Minibinder variants against a formylmethanofuran dehydrogenase subunit E domain protein

The starting design is a 91-residue helical minibinder that rests mainly its first helix, backed by its second, against a formylmethanofuran dehydrogenase subunit E domain-containing protein from unclassified Candidatus Bathyarchaeota. All structures and binding outcomes here are computed, not measured.

Target sequence: MQTIISKKLLEDAVRLHGHLGPFLVLGMRMSLRAKKILGEKPQKCEVETISSKPFLCVADGIKAVIGNDAVIVREGNGLSAKFSKADSKEVIVRVKKALVEKYAEGPWEKSEEYAYEVIQSDDEQLFEQSI

Starting design: SEEEEREKYENAYYARLLIAIVRLENKAKAKGNQELLALVEETLEEYRTAKAADDFKSTVLKFEKAAKEATTAEEIRKLLEEILAYLEANQ

Co-folded model of the target and the binder:
């Protein structure tokens, strides 16, 4: 089953965030994947990533899906997030390391094209198998 | 499925069109032009319900290029009106 970002979600995220980049979209895609696996919208998310731009844009993407107050960012390597719901069930969504490197090392001018690439990608192209 | 693949492809072009409209919004904000900002909101209203026509990809790419190049209020207005008319015709 393919994860699709609605026009409304994308509009809301872009107009508030100020630009469209791959990490913003990855945050939305990670959250939608977690929602699909958990069967409902997660209530909390702990993100592990490098605490700097552009990696912090992922938090804005997650907040767009699950709410501003639900997201904590921790220093980590790569890009992963733990999503949880009220009954203690959790899922970890991890972005493939090669993609994180590609998007972080790529030129700023390609940010929008990279975002369109993430929009078109299947979950299996973006994420490592869940733990 | 074939429908899911088409939707993913179309969603990328919906995103391109959104960014074109947001570019024009940012330019209108920089000019302080409230009439243009009202036209942006009208255009976004139609955007939310629009459907992809056969010419969607090529039309969106044209709008994307034009939005990057528009500089005057008149150019921004004409482009927004063109986008709006296109969206109204493709509900």
């Amino acid at each position: 089953m393919q994860t699709i970002i609605s026009k409304k979600l994308l509009e809301d995220a872009v107009r508030l965030h100020g630009h469209l980049g791959p990490f913003l979209v990855l945050g939305m895609r990670m959250s939608l994947r977690a929602k699909k696996i958990l069967g409902e919208k997660p209530q909390k998310c702990e993100v592990e990533t490098i605490s700097s731009k552009p990696f912090l844009c992922v938090a804005d993407g997650i907040k767009a899906v699950i709410g501003n107050d639900a997201v904590i960012v921790r220093e980590g390597n790569g890009l992963s997030a733990k999503f949880s719901k009220a009954d203690s069930k959790e899922v970890i969504v991890r972005v493939k390391k090669a993609l994180v490197e590609k998007y972080a090392e790529g030129p700023w001018e390609k940010s929008e094209e990279y975002a369109y690439e993430v929009i078109q990608s299947d979950d299996e192209q973006l994420f490592e198998q869940s733990i | 499925s074939e429908e899911e693949e088409r939707e993913k492809y179309e969603n990328a072009y919906y995103a391109r069109l959104l960014i074109a409209i947001v570019r024009l919004e940012n330019k209108a904000k920089a000019k302080g032009n409230q009439e243009l900002l009202a036209l942006v909101e009208e255009t976004l209203e139609e955007y939310r319900t629009a459907k992809a026509a056969d010419d969607f990809k090529s039309t969106v790419l044209k709008f994307e290029k034009a939005a990057k190049e528009a500089t005057t209020a008149e150019e921004i207005r004409k482009l927004l009106e063109e986008i709006l008319a296109y969206l109204e015709a493709n509900q």

Helix 1 runs from the target's N-terminal loop across target L10, V14, L20 and Y116, while helix 2 meets target K7, E11 and R15. Residues belong to the binder unless marked as the target's. Each step mutates the template, meaning the best design so far.

Step 1. R16→L/R23→N replaces two arginines: R16 pairs with target E113 and lies against target Y116, and R23 pairs with target E112. The variant is predicted to underperform the template by a wide margin. L16 still meets the tyrosine, but both salt bridges disappear, which probably explains the drop.

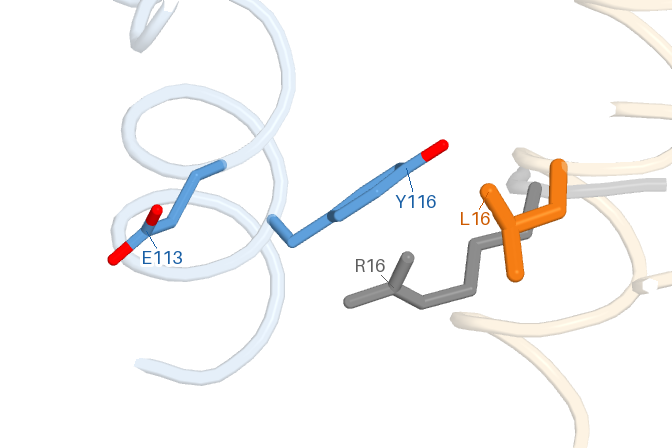
R16→L beside target E113 and Y116, with the old side chain gray, the new one orange and target residues blue. Dashes in these pictures mark polar contacts in a single prediction; the text follows the consensus of the predictions, so the two can differ.

Step 2. V22→H/E25→Q changes a valine that grazes target V14 and R15, and a glutamate paired with target R15. For this binder, the pair is modelled as binding-neutral. H22 rests on target V14 and Q25 has no lasting partner, so the salt bridge seems dispensable, or its loss is offset.

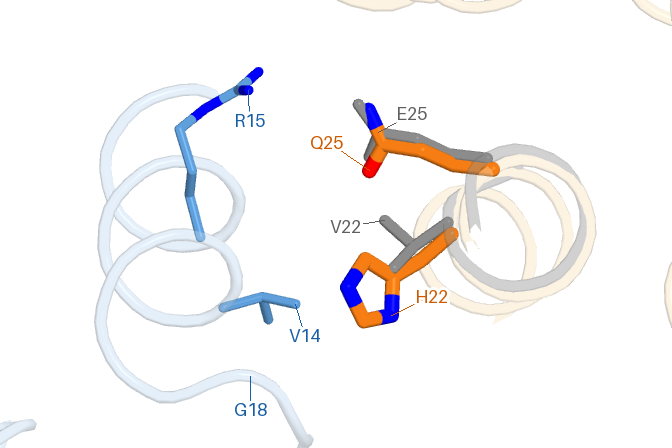
V22→H/E25→Q with target V14, R15 and G18.

Step 3. Y9→H/E25→Q alters the same glutamate and a tyrosine that brushes target Q120. The binder is expected to be neither tighter nor looser than the template. H9 hydrogen-bonds to target Q120, and the bridge to target R15 again goes without evident cost.

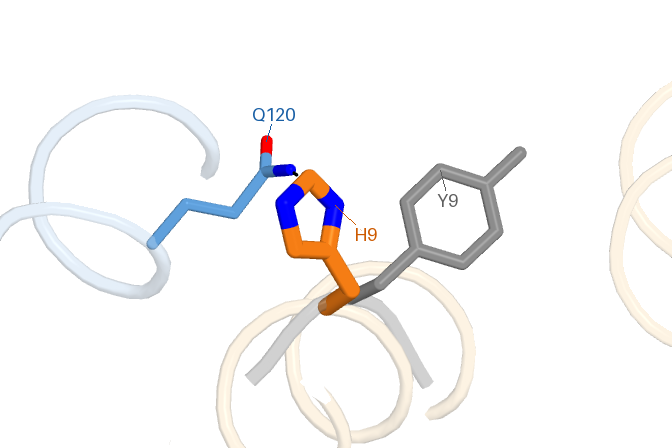
Y9→H with target Q120.

Step 4. I19→T/L44→K puts polar side chains where I19 contacts target V14 and L20, and L44 contacts target R15. As a result, predicted affinity decreases. T19 turns to target E112 and Y116, K44 only skims target E11, and both E25 and E41 lose their bridges to target R15. Lost hydrophobic contact or the added positive charge could be responsible.

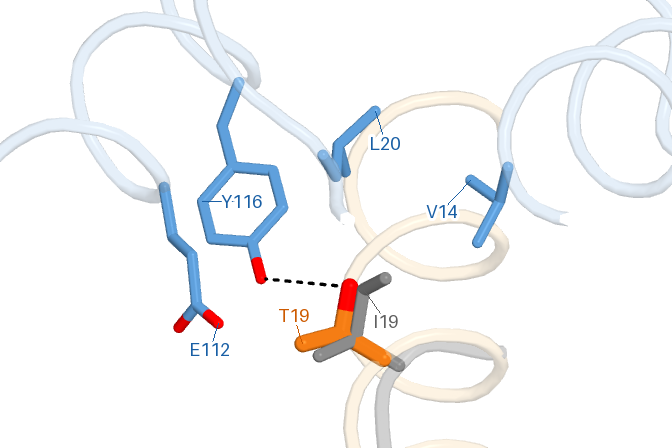
I19→T with target V14, L20, E112 and Y116.

Step 5. L18→V/Y47→W changes a leucine lying on target L10, E11 and V14, and a tyrosine against target K7. The bottom line is greatly improved predicted binding, and this becomes the template. V18 gives up target L10, W47 spans target K7 and E11, and N11, A15 and I19 gain contacts. A smaller residue alongside a larger ring may seat helix 1 better, though neither mutation is tested alone.

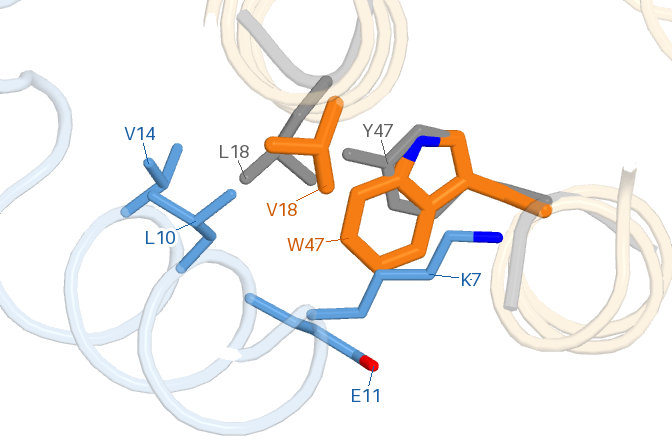
L18→V/Y47→W with target K7, L10, E11 and V14.

Step 6. E7→M/Y9→I replaces a glutamate that now grazes target M1 and I4, and a tyrosine resting on target Q120. The computed verdict is an improved binder, and both mutations carry forward. M7 lies against target M1, while I9 keeps the glutamine contact. Nonpolar packing at the target's N-terminus may help, but the two effects cannot be separated.

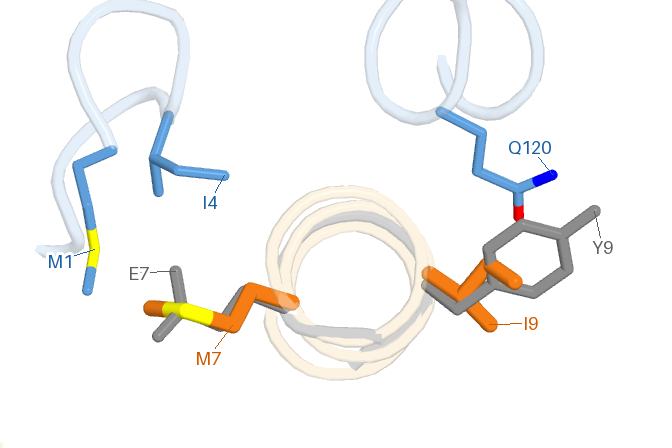
E7→M/Y9→I with target M1, I4 and Q120.

Step 7. E5→Q neutralizes a residue with no persistent target contact. The variant is predicted to match the template and is not kept. Q5 hydrogen-bonds to the backbone of target Q120, perhaps gaining little over a bond to water.

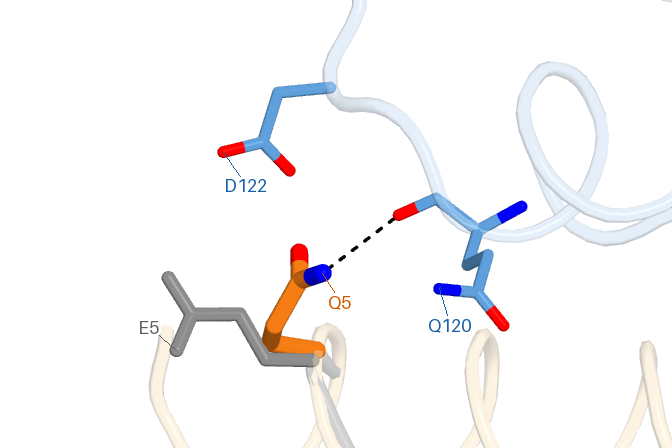
E5→Q with target Q120 and D122.

Step 8. K8→Y/R16→F introduces two aromatic rings. K8 bridges to target D122, hydrogen-bonds to target T3 and touches target I4 and Q120; R16 lies on target Y116. In the model, the pair severely hinders binding. No reliable bound arrangement emerges, so there are no new contacts to explain the result.

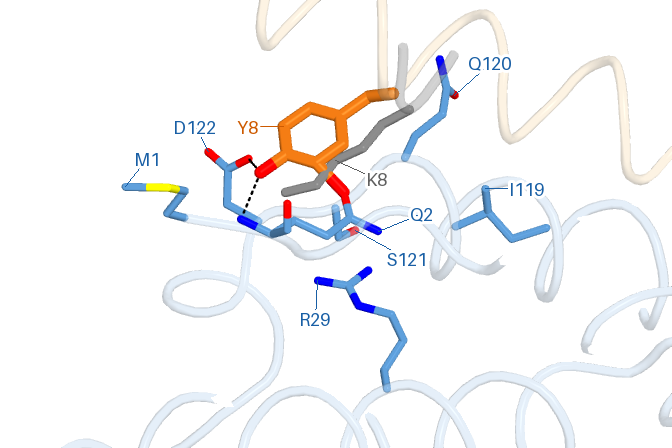
K8→Y with target M1, Q2, R29, Q120 and D122.

Step 9. A15→Y enlarges an alanine tucked against target L10 and Y116. This is expected to make a far looser binder. Y15 contacts target I5, L10 and I119 and bonds to the backbone of target I5, but K8 and I9 lose packing. The ring probably displaces the helix from a spot sized for a methyl group.

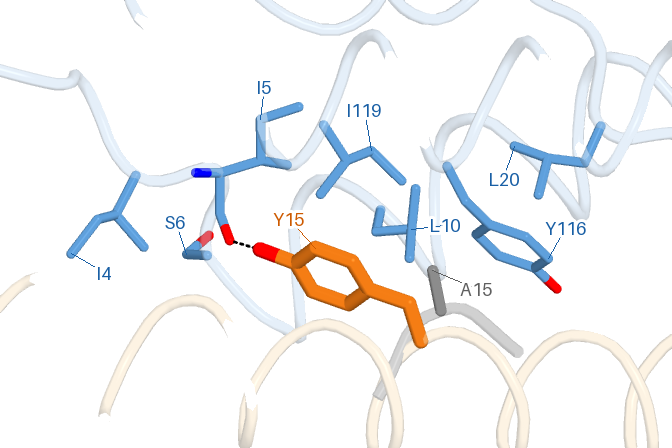
A15→Y with target I5, L10, Y116 and I119.

Step 10. N11→D places a charge where asparagine touches target I4 and I119 and hydrogen-bonds to the backbone of target I5. Computed affinity decreases sharply. D11 bonds to the backbone of target Q2 instead and loses that packing. Aspartate lacks the amide's hydrogen-bond donor and likely suits these hydrophobic neighbors poorly.

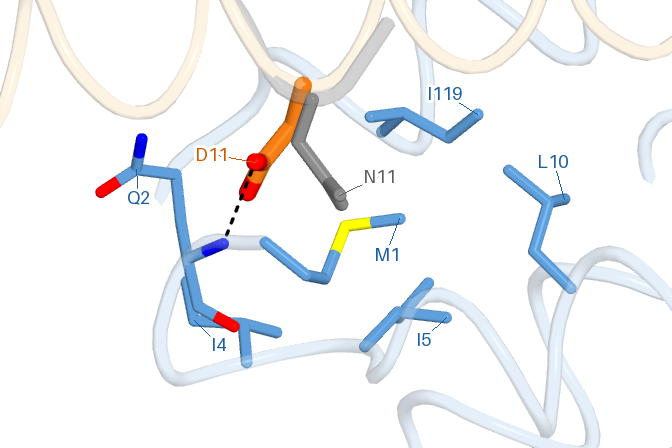
N11→D with target Q2, I4, I5 and I119.

Step 11. R16→L/W47→E changes the arginine on target Y116 and the tryptophan covering target K7 and E11. The upshot is much poorer predicted binding. L16 keeps the tyrosine contact, while E47 bridges to target K7 but sits near the like-charged target E11. Repulsion, the missing ring and the missing arginine could each contribute.

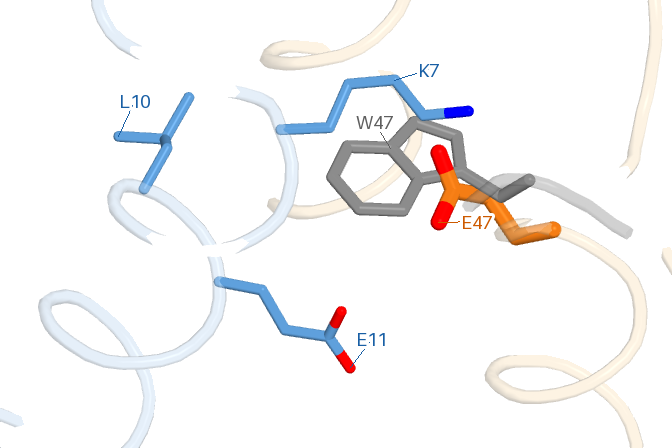
W47→E with target K7, L10 and E11.

Step 12. V22→F enlarges a valine resting on target V14 and R15. The modelled verdict is an equivalent binder, so the template stands. F22 keeps both partners and W47 reaches target L10, while V18 and I19 lose contacts. The site appears to accept bulk without profiting from it.

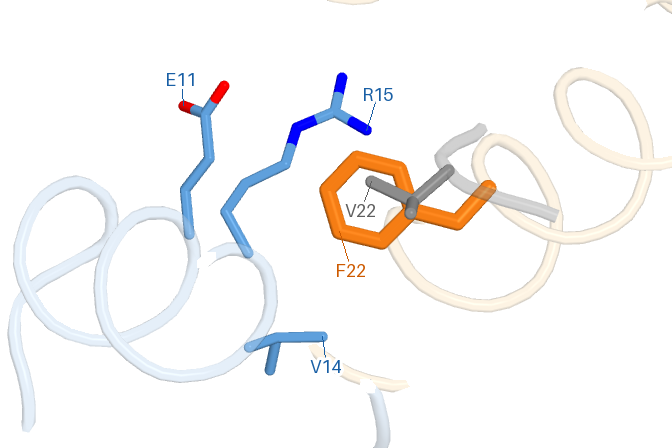
V22→F with target E11, V14 and R15.

Step 13. I19→G/V22→Q changes that same valine and removes a side chain touching target V14, L20, E112 and Y116. The variant is predicted to fall far short of the template. Q22 meets target V14 and G18, but G19 holds no contact. An emptied hydrophobic site and glycine's weak helix propensity are plausible causes, although Q22 may share the blame.

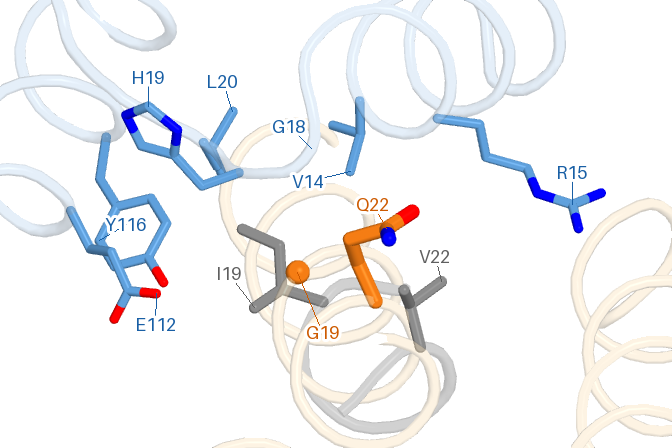
I19→G/V22→Q with target V14, R15, G18, L20, E112 and Y116.

Step 14. R23→W replaces the arginine paired with target E112. For this binder, the mutation strongly hinders predicted binding. W23 finds no stable partner, and K8 and I9 lose some packing. As a lone mutation, it suggests that this salt bridge matters.

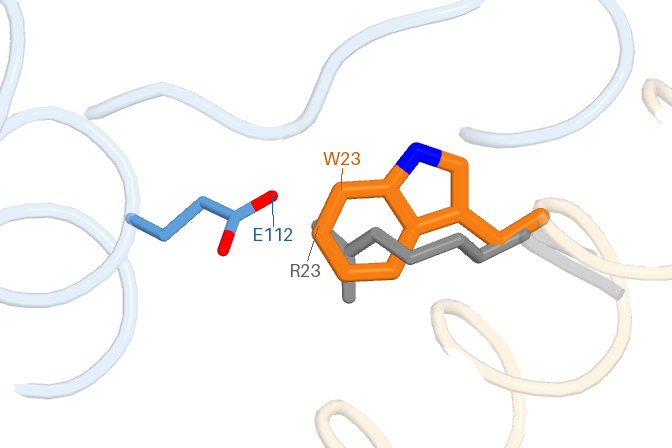
R23→W with target E112.

Step 15. N11→Y/V22→Q swaps the asparagine bonded to the backbone of target I5 and the valine on target V14 and R15. The expected result is a looser binder. Y11 lies along target I4, I5 and S6 without that hydrogen bond, while Q22 bonds to the backbone of target V14. Losing the asparagine's bond is a likely cost, consistent with step 10.

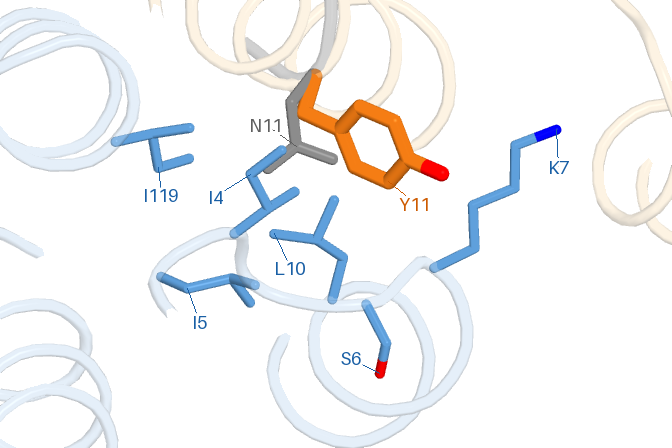
N11→Y with target I4, I5, S6 and I119.

Step 16. I19→V trims one carbon from the side chain touching target V14, L20, E112 and Y116. Predicted affinity increases, and the variant becomes the template. V19 retains all but target E112, N11 gains packing with target I5, and K8 trades target I4 for target S121. Valine may let the helix settle while preserving hydrophobic contacts that threonine and glycine lose.

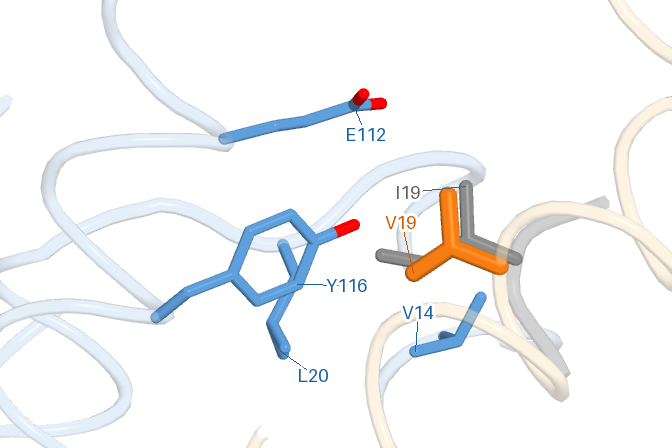
I19→V with target V14, L20, E112 and Y116.

Step 17. R16→A/V22→E replaces an arginine engaging target E113 and Y116, and the valine on target V14 and R15. The net result is far poorer computed binding. E22 gains a bridge to target R15, while A16 still touches target Y116 but cannot pair with target E113. The arginine's loss is the likelier cause, though it is not isolated.

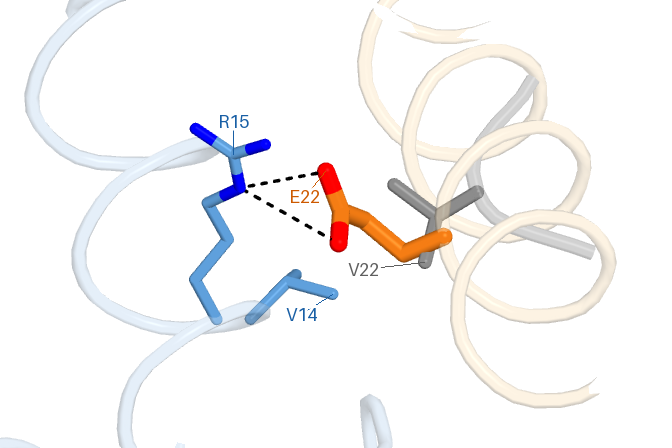
V22→E with target V14 and R15.

Step 18. R16→L/R23→I puts hydrophobic residues in place of the arginines bridging to target E113 and E112. The predicted verdict is a severely impaired binder. The model gives no trustworthy placement to inspect, but the outcome echoes step 1 and suggests that this acidic patch needs positive partners.

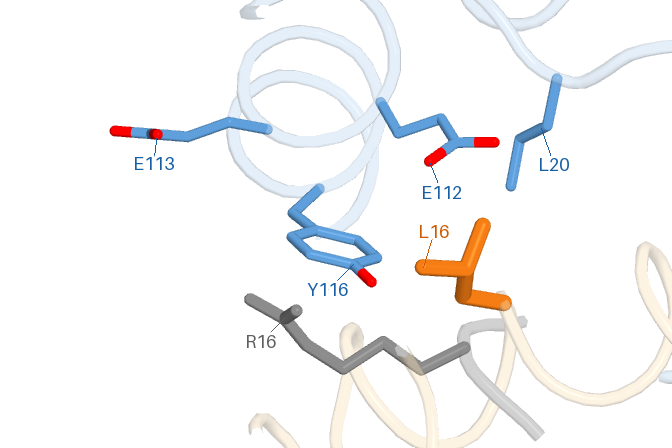
R16→L with target L20, E112, E113 and Y116.

The best design overall comes from step 16. It carries E7→M/Y9→I/L18→V/I19→V/Y47→W, has a confidently modelled interface and is predicted to bind far better than the start.

Final design: SEEEERMKIENAYYARLVVAIVRLENKAKAKGNQELLALVEETLEEWRTAKAADDFKSTVLKFEKAAKEATTAEEIRKLLEEILAYLEANQ

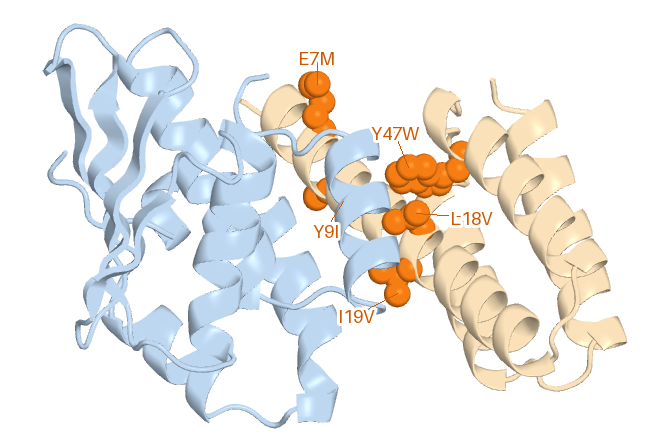
The final complex, with the target pale blue, the binder pale orange and side chains that differ from the start as orange spheres.

The predictions favor a binder with small nonpolar side chains in the middle of helix 1: alanine at 15 against target L10 and Y116, and valine at 19 against target V14, L20 and Y116. They also favor two pairs, each introduced as a unit: valine at 18 with tryptophan at 47 over target K7 and E11, and methionine at 7 with isoleucine at 9.

Around this center, they favor asparagine at 11 for the backbone of target I5, and arginine at 23 for target E112. Arginine at 16, facing target E113, and lysine at 8, facing target D122, also look worth keeping, though that evidence comes only from double mutations. Positions 5, 22 and 25 appear more tolerant. The predictions argue against a bulky ring at 15, aspartate or tyrosine at 11, glycine or a polar residue at 19, an acid at 47, and neutral replacements for the arginines facing the target's acidic patch.